Designing a minibinder for an Acidobacteriota acyl-CoA thioesterase

Our target is an acyl-CoA thioesterase from Acidobacteriota: MARSADGGSSRVGRTTTRVRYPETDRMGVAHHTHFLVWFELGRTELMRDLGCPYAEVEELDGILFPVAEVGARYFAPARYDEVLQITTQLVSARGARVRFEYEIDRAADGSPVAAGFSVHAAVGRDGRPRRLPEGLRSKLSGPRSDRA

We start from this minibinder: SRAEAQARLLERFRRRAMALLRRLARRAARRGAILEVGSRGTLVEEGDEPVGDLRVLVRLTRGDGKPRYPRYYLRADPNFDAAEAMAREVRARI

Predicted structure:
């Protein structure tokens, strides 16, 4: 397992999932769309780690994060019963947008399986765009520096 | 700008890390191993300060053994301390 040298970002989360039988075809290979669900697993746990579980943000701030854009690149198949490590990084949380980047690796040997990203629009319950409140943005990206 | 300065630092940091790993790849070859390396830099927003992160993937194969894939997630620093620490750890694996 790889490890970071000193100074790594606290905006990185790691979690695992096991490829389950309903996710696979007759040859035991996961359909590529399940990687998007695994990205969601990763960002959901990262938001929890940052003190911003989605359920709380919805309830307390009235903000949802629908996906505006998603992309994936696939390097190797994921097979039934394999354990995948999902590494998620929050790259940007600015204005009404949040961007995550993902790496998915085979836990047994660390070999790469997939990579991707997602961009989310922050919206209110009415579906209209909302700027991230400063308190929420601060949890996601840290407090702003004051130049004055 | 601060983003431009951090992008330049990240690129210098990436170049240093990859140079160290290329030297280690030659060392590995002398010991009958294959060391292959790749990296990707990302500017990350922390507060209103951009910072550079470098992701490094190493693929190490000894003889006809199974490859291993150590990964390193480094914060770019002007003294290259994180790159040197990574290189020492990779060297120990060879």
């Amino acid at each position: 397992m790889a490890r970071s040298a000193d100074g790594g970002s606290s905006r990185v989360g790691r979690t695992t999932t096991r490829v389950r039988y309903p996710e696979t075809d007759r040859m035991g290979v996961a359909h590529h769309t399940h990687f998007l669900v695994w990205f969601e697993l990763g960002r959901t746990e990262l938001m929890r780690d940052l003190g911003c579980p989605y359920a709380e943000v919805e309830e307390l701030d009235g903000i949802l994060f629908p996906v505006a854009e998603v992309g994936a690149r696939y390097f190797a198949p994921a097979r039934y019963d394999e354990v995948l490590q999902i590494t998620t990084q929050l790259v940007s949380a600015r204005g009404a947008r949040v961007r995550f980047e993902y790496e998915i690796d085979r836990a047994a040997d660390g070999s790469p399986v997939a990579a991707g990203f997602s961009v989310h629009a922050a919206v209110g319950r009415d579906g209209r765009p909302r700027r991230l409140p400063e308190g929420l943005r601060s949890k996601l990206s840290g407090p702003r520096s004051d130049r004055a | 700008s601060r983003a431009e300065a951090q992008a330049r630092l990240l690129e210098r940091f990436r170049r240093r890390a990859m140079a160290l790993l290329r030297r280690l790849a030659r060392r590995a070859a002398r010991r009958g191993a294959i060391l292959e390396v790749g990296s990707r830099g990302t500017l990350v927003e922390e507060g209103d300060e951009p910072v550079g992160d470098l992701r490094v993937l190493v693929r190490l194969t000894r003889g006809d053994g199974k490859p291993r894939y150590p990964r390193y997630y480094l914060r770019a620093d002007p003294n290259f301390d994180a790159a040197e620490a990574m290189a020492r750890e990779v060297r120990a694996r060879i």

Every structure here is predicted, and every verdict on binding comes from a computed assessment of the interface, not from a measurement.

1. We begin with Asp48Gln and Tyr69Gln, taking the starting design as the reference. The binder's loop residue Asp48 lies against target Arg144 and Ser145, hydrogen bonding to the latter's backbone, while Tyr69, in its third strand, covers target Gly110, Ser111 and Pro112. The pair is predicted to diminish binding sharply. No dependable pose emerges. Losing either the acid beside an arginine or the ring against a proline could be responsible.

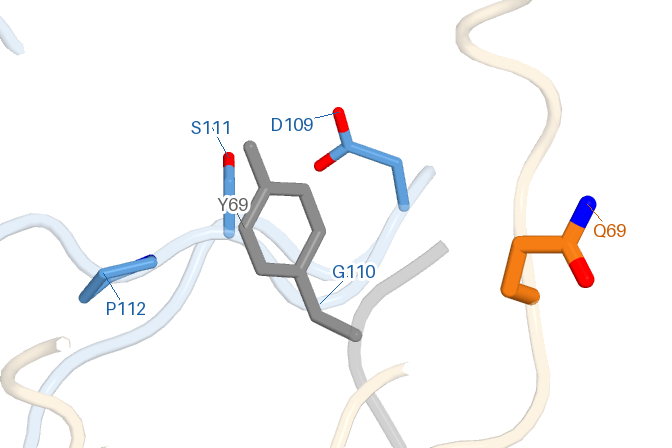
Tyr69Gln, overlaid on the reference pose near target Asp109 to Pro112, with the old side chain gray, the new one orange and target residues blue. Only one of the repeated predictions is pictured each time, with dashes for its possible hydrogen bonds; the text follows the consensus of the predictions, so the two can differ.

2. Next come Leu74Val, in the third strand, and Glu89Trp, in the second helix. Binder Leu74 just grazes target Ala5, and binder Glu89 has no lasting partner. Together they are predicted to diminish binding greatly. The model cannot place this variant with confidence, and such sparse original contacts do not explain why.

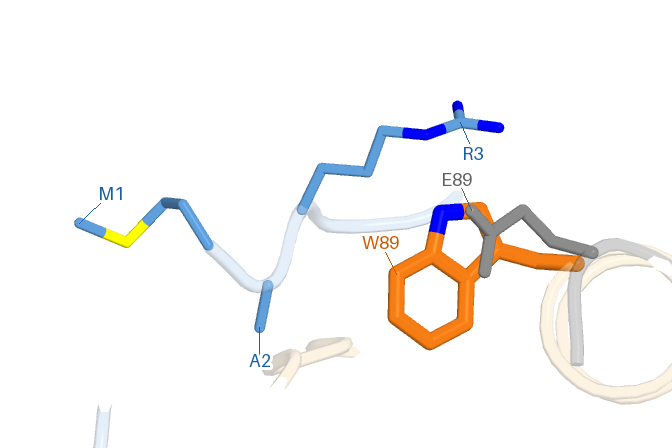
Glu89Trp, overlaid on the reference pose, with target Met1, Ala2 and Arg3.

3. Glu45Arg reverses a charge in the binder's first strand. Glu45 pairs its backbone with target Val91, hydrogen bonds to Ser92 and forms a salt bridge with Arg94. The replacement is predicted to diminish binding severely, and leaves no reliable pose. The likely reason is that attraction to target Arg94 turns into repulsion.

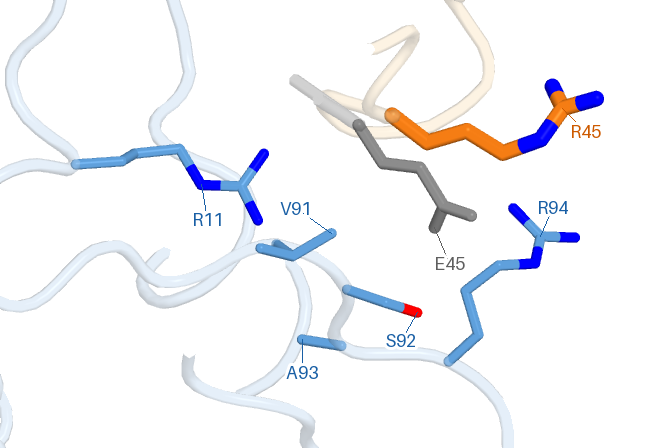
Glu45Arg, with target Arg11 and Val91 to Arg94.

4. In the second strand we try Arg55Thr. Binder Arg55 makes a hydrogen bond to target Gln89 and a salt bridge with Glu103. Threonine here is predicted to diminish binding. The placement becomes uncertain, probably because a short, neutral side chain can neither reach as far nor balance the target's acid.

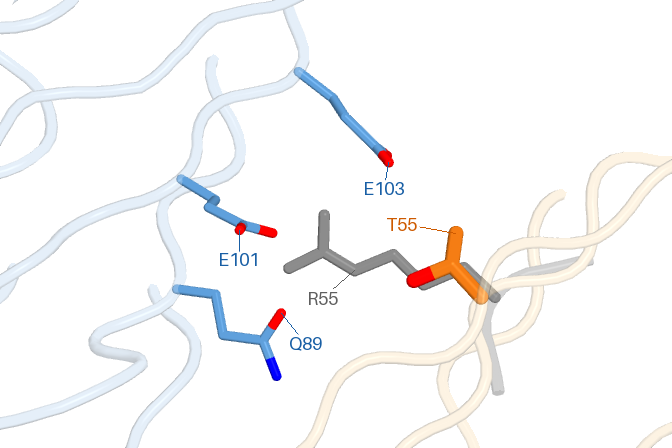
Arg55Thr, with target Gln89, Glu101 and Glu103.

5. This variant combines Arg2Leu and Glu46Gly. Binder Arg2, in the first helix, has no regular contact, while Glu46, in the first strand, brushes target Ser9, Ser10, Arg11 and Ser141. The combination is predicted to diminish binding by a wide margin. No convincing complex forms. Glycine may loosen a strand that carries key contacts, although we cannot separate its effect from the leucine's.

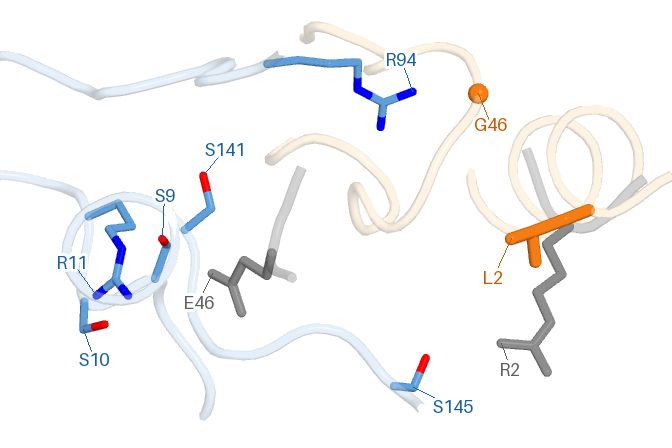
Glu46Gly, from the variant with Arg2Leu, overlaid on the reference pose near target Ser9, Ser10, Arg11 and Ser141.

6. Now take Tyr69His with Arg71Asn, both in the third strand. Binder Tyr69 rests on target Gly110 to Pro112, and Arg71 forms a salt bridge with target Asp105 and a hydrogen bond to the Gly110 backbone. These replacements are predicted to diminish binding steeply. The pose is again unreliable. Histidine offers a smaller ring and asparagine no charge, so either could matter.

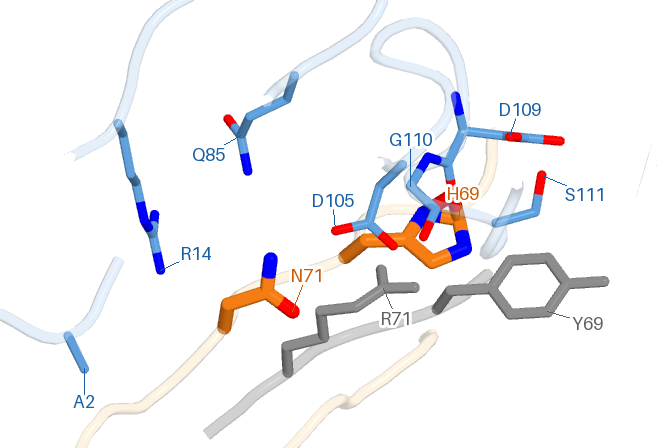
Arg71Asn and Tyr69His, with target Asp105, Asp109, Gly110 and Ser111.

7. Arg71Ser changes only the binder arginine that engages target Asp105 and Gly110. On its own, it is predicted to diminish binding heavily. With no trustworthy pose for either serine or asparagine, we can infer that this position needs length, positive charge or both.

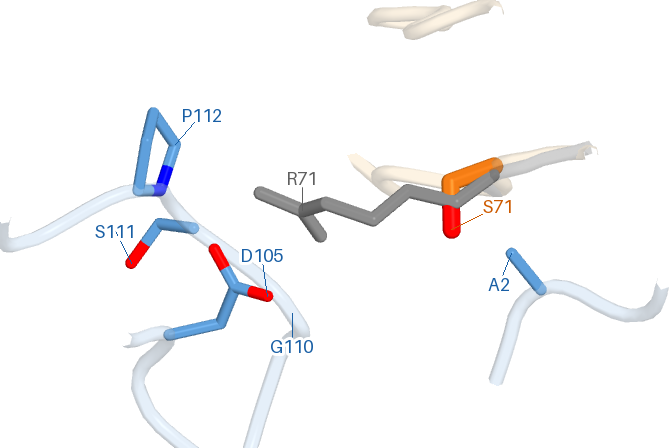
Arg71Ser, overlaid on the reference pose, with target Asp105 and Gly110 to Pro112.

8. Pro50Asp falls in the binder's second strand, where the proline has no persistent contact with the target. This replacement is predicted to boost binding, and the variant becomes the reference. Asp50 forms a salt bridge with target Arg94. Elsewhere, binder Glu45 gains a salt bridge with target Arg137, and binder Thr42 a hydrogen bond to target Glu101. An extra acid plausibly suits this arginine-rich patch.

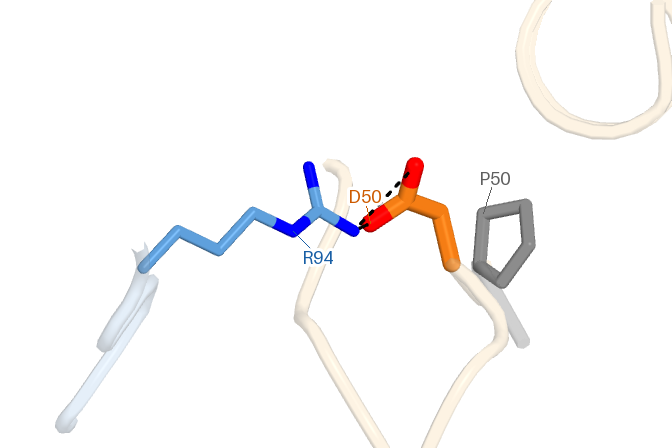
Pro50Asp, with target Arg94.

9. With Asp50 in place, we add Pro70Lys in the third strand and Met86Leu in the second helix. Neither original residue stays in touch with the target. The two are predicted to boost binding, so we carry both forward in a new reference.

The new side chains have no steady partners either. However, binder Glu46 and Asp53 gain hydrogen bonds to target Ser10 and Ser9, respectively, and binder Arg55 now leans on target Glu101 instead of Gln89. Binder Thr42 loses its hydrogen bond to Glu101, and Arg71 its close packing with target Asp105. The benefit seems indirect, perhaps a resettling of the binder's sheet, and cannot be assigned to one replacement.

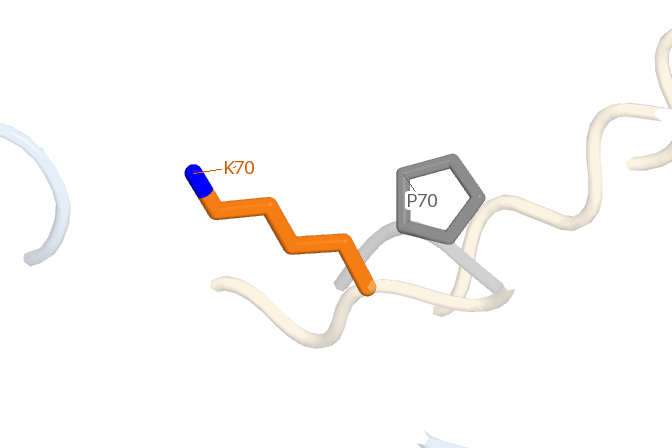
Pro70Lys, with no target residue near enough to draw.

10. Consider Glu45Ala with Asp53Tyr. Besides its backbone pairing with target Val91, binder Glu45 now contacts Ser92, Ala93 and Ser141 and forms salt bridges with Arg94 and Arg137. Binder Asp53, in the second strand, hydrogen bonds to target Ser9 and Gln89. This variant is predicted to diminish binding.

Ala45 keeps Val91 and Ser92 but gives up the salt bridges, and Tyr53 keeps Ser9 but not Gln89. Binder Glu46 trades its bond to target Ser10 for contact with Arg11, and binder Tyr73 meets target Val12. The lost polar interactions probably outweigh the new packing, though either replacement could be responsible.

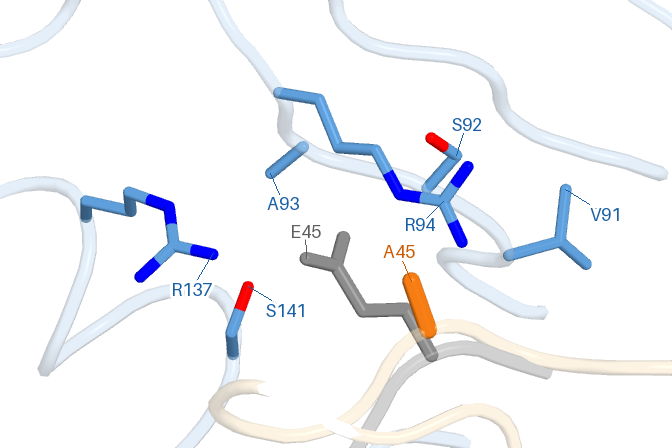
Glu45Ala, with target Val91 to Arg94, Arg137 and Ser141.

11. Here Glu45Lys accompanies Tyr73Arg. Binder Glu45 engages target Arg94 and Arg137, while Tyr73, in the third strand, sits against target Thr87 and bonds to Ser9 through its backbone. Jointly, they are predicted to diminish binding drastically. No credible pose remains. Lysine fits the pattern that every variant lacking the acid at position 45 fares worse, but removing the aromatic ring may contribute too.

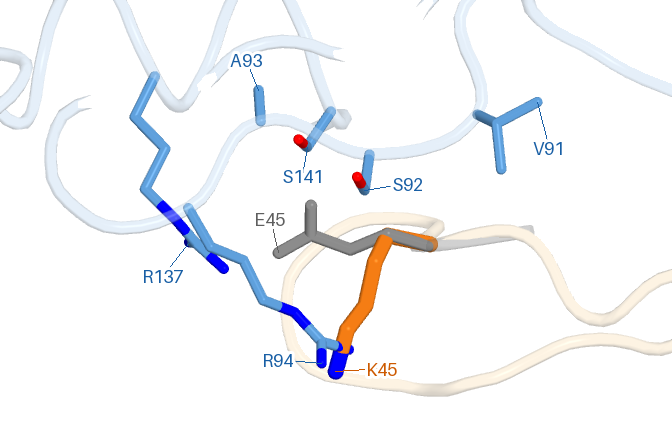
Glu45Lys, overlaid on the reference pose, with target Val91 to Arg94, Arg137 and Ser141.

12. Further along the third strand is Arg75Asn. In the reference, binder Arg75 pairs its backbone with target Gly7, lies along Gly8 and hydrogen bonds to Ser10. Asparagine is predicted to diminish binding very substantially. The model finds no secure placement, which suggests that the long side chain helps hold this flexible segment near the target's N-terminus.

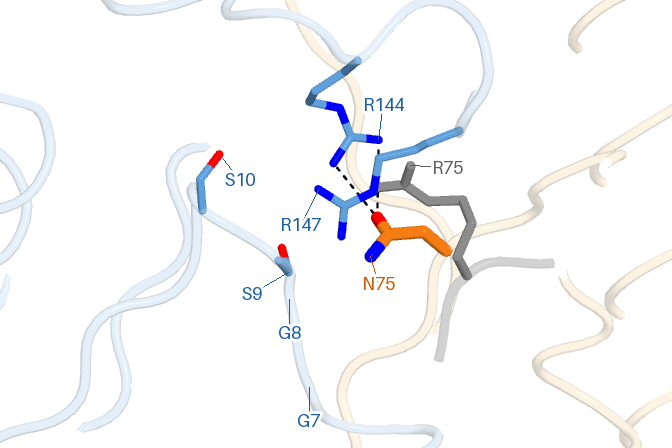
Arg75Asn, with target Gly7 to Ser10, Arg144 and Arg147.

13. Next door, we make Leu74Tyr. The backbone of binder Leu74 hydrogen bonds to target Ser9. The larger residue is predicted to diminish binding dramatically. Tyr74 presses against target Ser4 and Ala5, and the bond to Ser9 is gone. Since the variant containing the smaller valine also fares badly, leucine's particular shape may matter, though that variant carries another replacement.

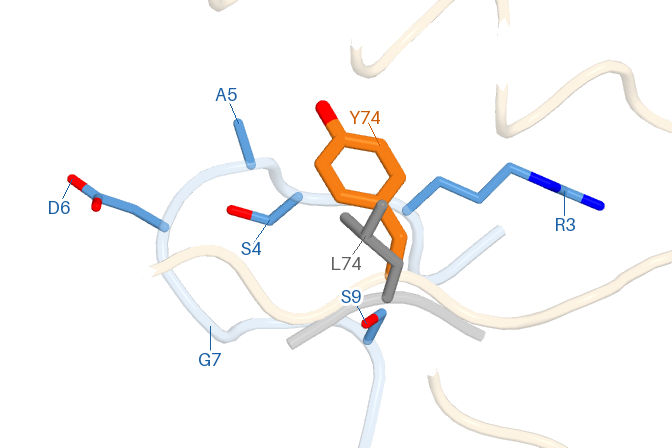
Leu74Tyr, with target Arg3 to Gly7 and Ser9.

14. We turn to Asp53Ser and Ala82Thr. Binder Asp53 touches target Ser9 and hydrogen bonds to it and to Gln89, while Ala82, in the second helix, only skims target Gly7. The pair is predicted to boost binding and gives us a new reference.

Ser53 preserves the hydrogen bonds, and Thr82 settles against Gly7. Binder Asp48 also bonds to the backbone of target Ser145, binder Tyr73 reaches target Val12, and the backbone of binder Arg75 bonds to target Ser9. A compact polar residue seems sufficient at position 53, and threonine may fill a small gap, but the credit belongs to the pair.

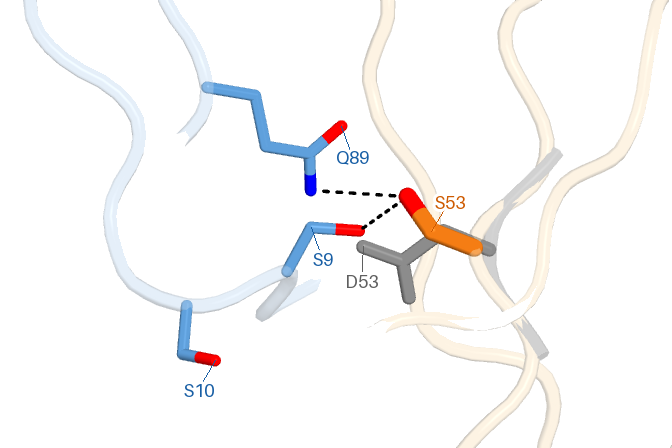
Asp53Ser, with target Ser9, Ser10 and Gln89.

15. This variant carries Arg40Phe and Gly47Ser. Binder Arg40, in the first strand, forms salt bridges with target Glu101 and Glu103. Binder Gly47, in the following loop, makes backbone hydrogen bonds with target Arg137 and Ser141. The changes are predicted to diminish binding strongly.

The binder shifts position. Phe40 has no stable partner, Ser47 scarcely reaches target Arg94 and Arg137, and binder Glu45 loses its hold on target Arg11, Val91 and Ser92. Binder Asp50 finds Arg11 and Tyr73 finds target Glu103, evidently without compensating. The missing charge, or a side chain crowding the loop, could explain the shift.

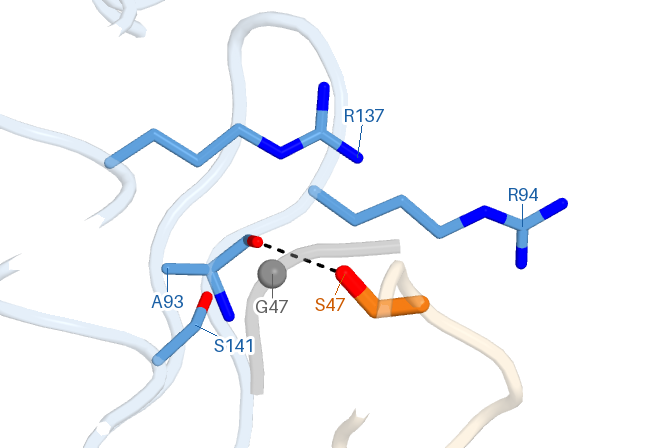
Gly47Ser, with the reference binder overlaid on the new pose near target Ala93, Arg94, Arg137 and Ser141.

The best design overall is variant 14, which carries Pro50Asp, Asp53Ser, Pro70Lys, Ala82Thr and Met86Leu. It has a confidently modelled interface and is predicted to bind far better than the starting design.

Its sequence is: SRAEAQARLLERFRRRAMALLRRLARRAARRGAILEVGSRGTLVEEGDEDVGSLRVLVRLTRGDGKPRYKRYYLRADPNFDTAEALAREVRARI

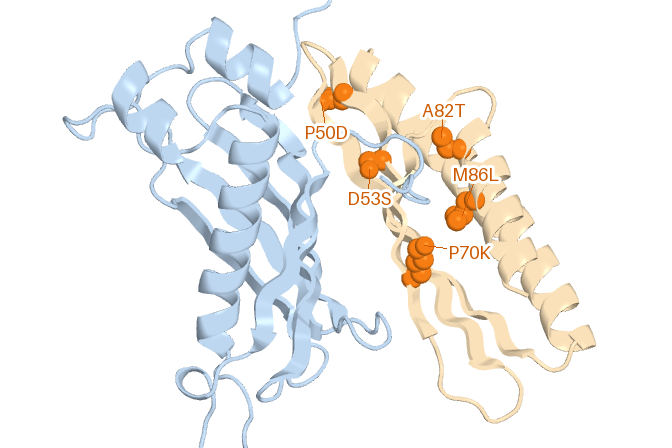
The final complex, with the target pale blue, the binder pale orange and side chains that differ from the start as orange spheres.

So what does this target want? The predictions favor matching charges patch by patch. Binder acids at positions 45 and 50 meet target Arg94, while binder arginines at 40, 55 and 71 meet the acidic group of target Glu101, Glu103 and Asp105. Single replacements directly support Glu45, Asp50, Arg55 and Arg71.

They also favor backbone pairing, of binder Glu45 with target Val91, Gly47 with Ser141, and Tyr73 to Arg75 with target Gly7 and Ser9. Leucine at 74 and arginine at 75 are both preferred over the alternatives tried. Evidence from paired replacements, which is less direct, supports keeping binder Glu46, Gly47 and Asp48, tyrosine at 69 against target Pro112, and tyrosine at 73 against target Val12 and Thr87. It also supports small polar residues at 53 and 82, with Lys70 and Leu86 behind the interface.

What the predictions discourage is positive charge at binder position 45, shortening the interface arginines and adding bulk at 74. Even positions with little visible contact deserve care, since changing them can move predicted binding in either direction.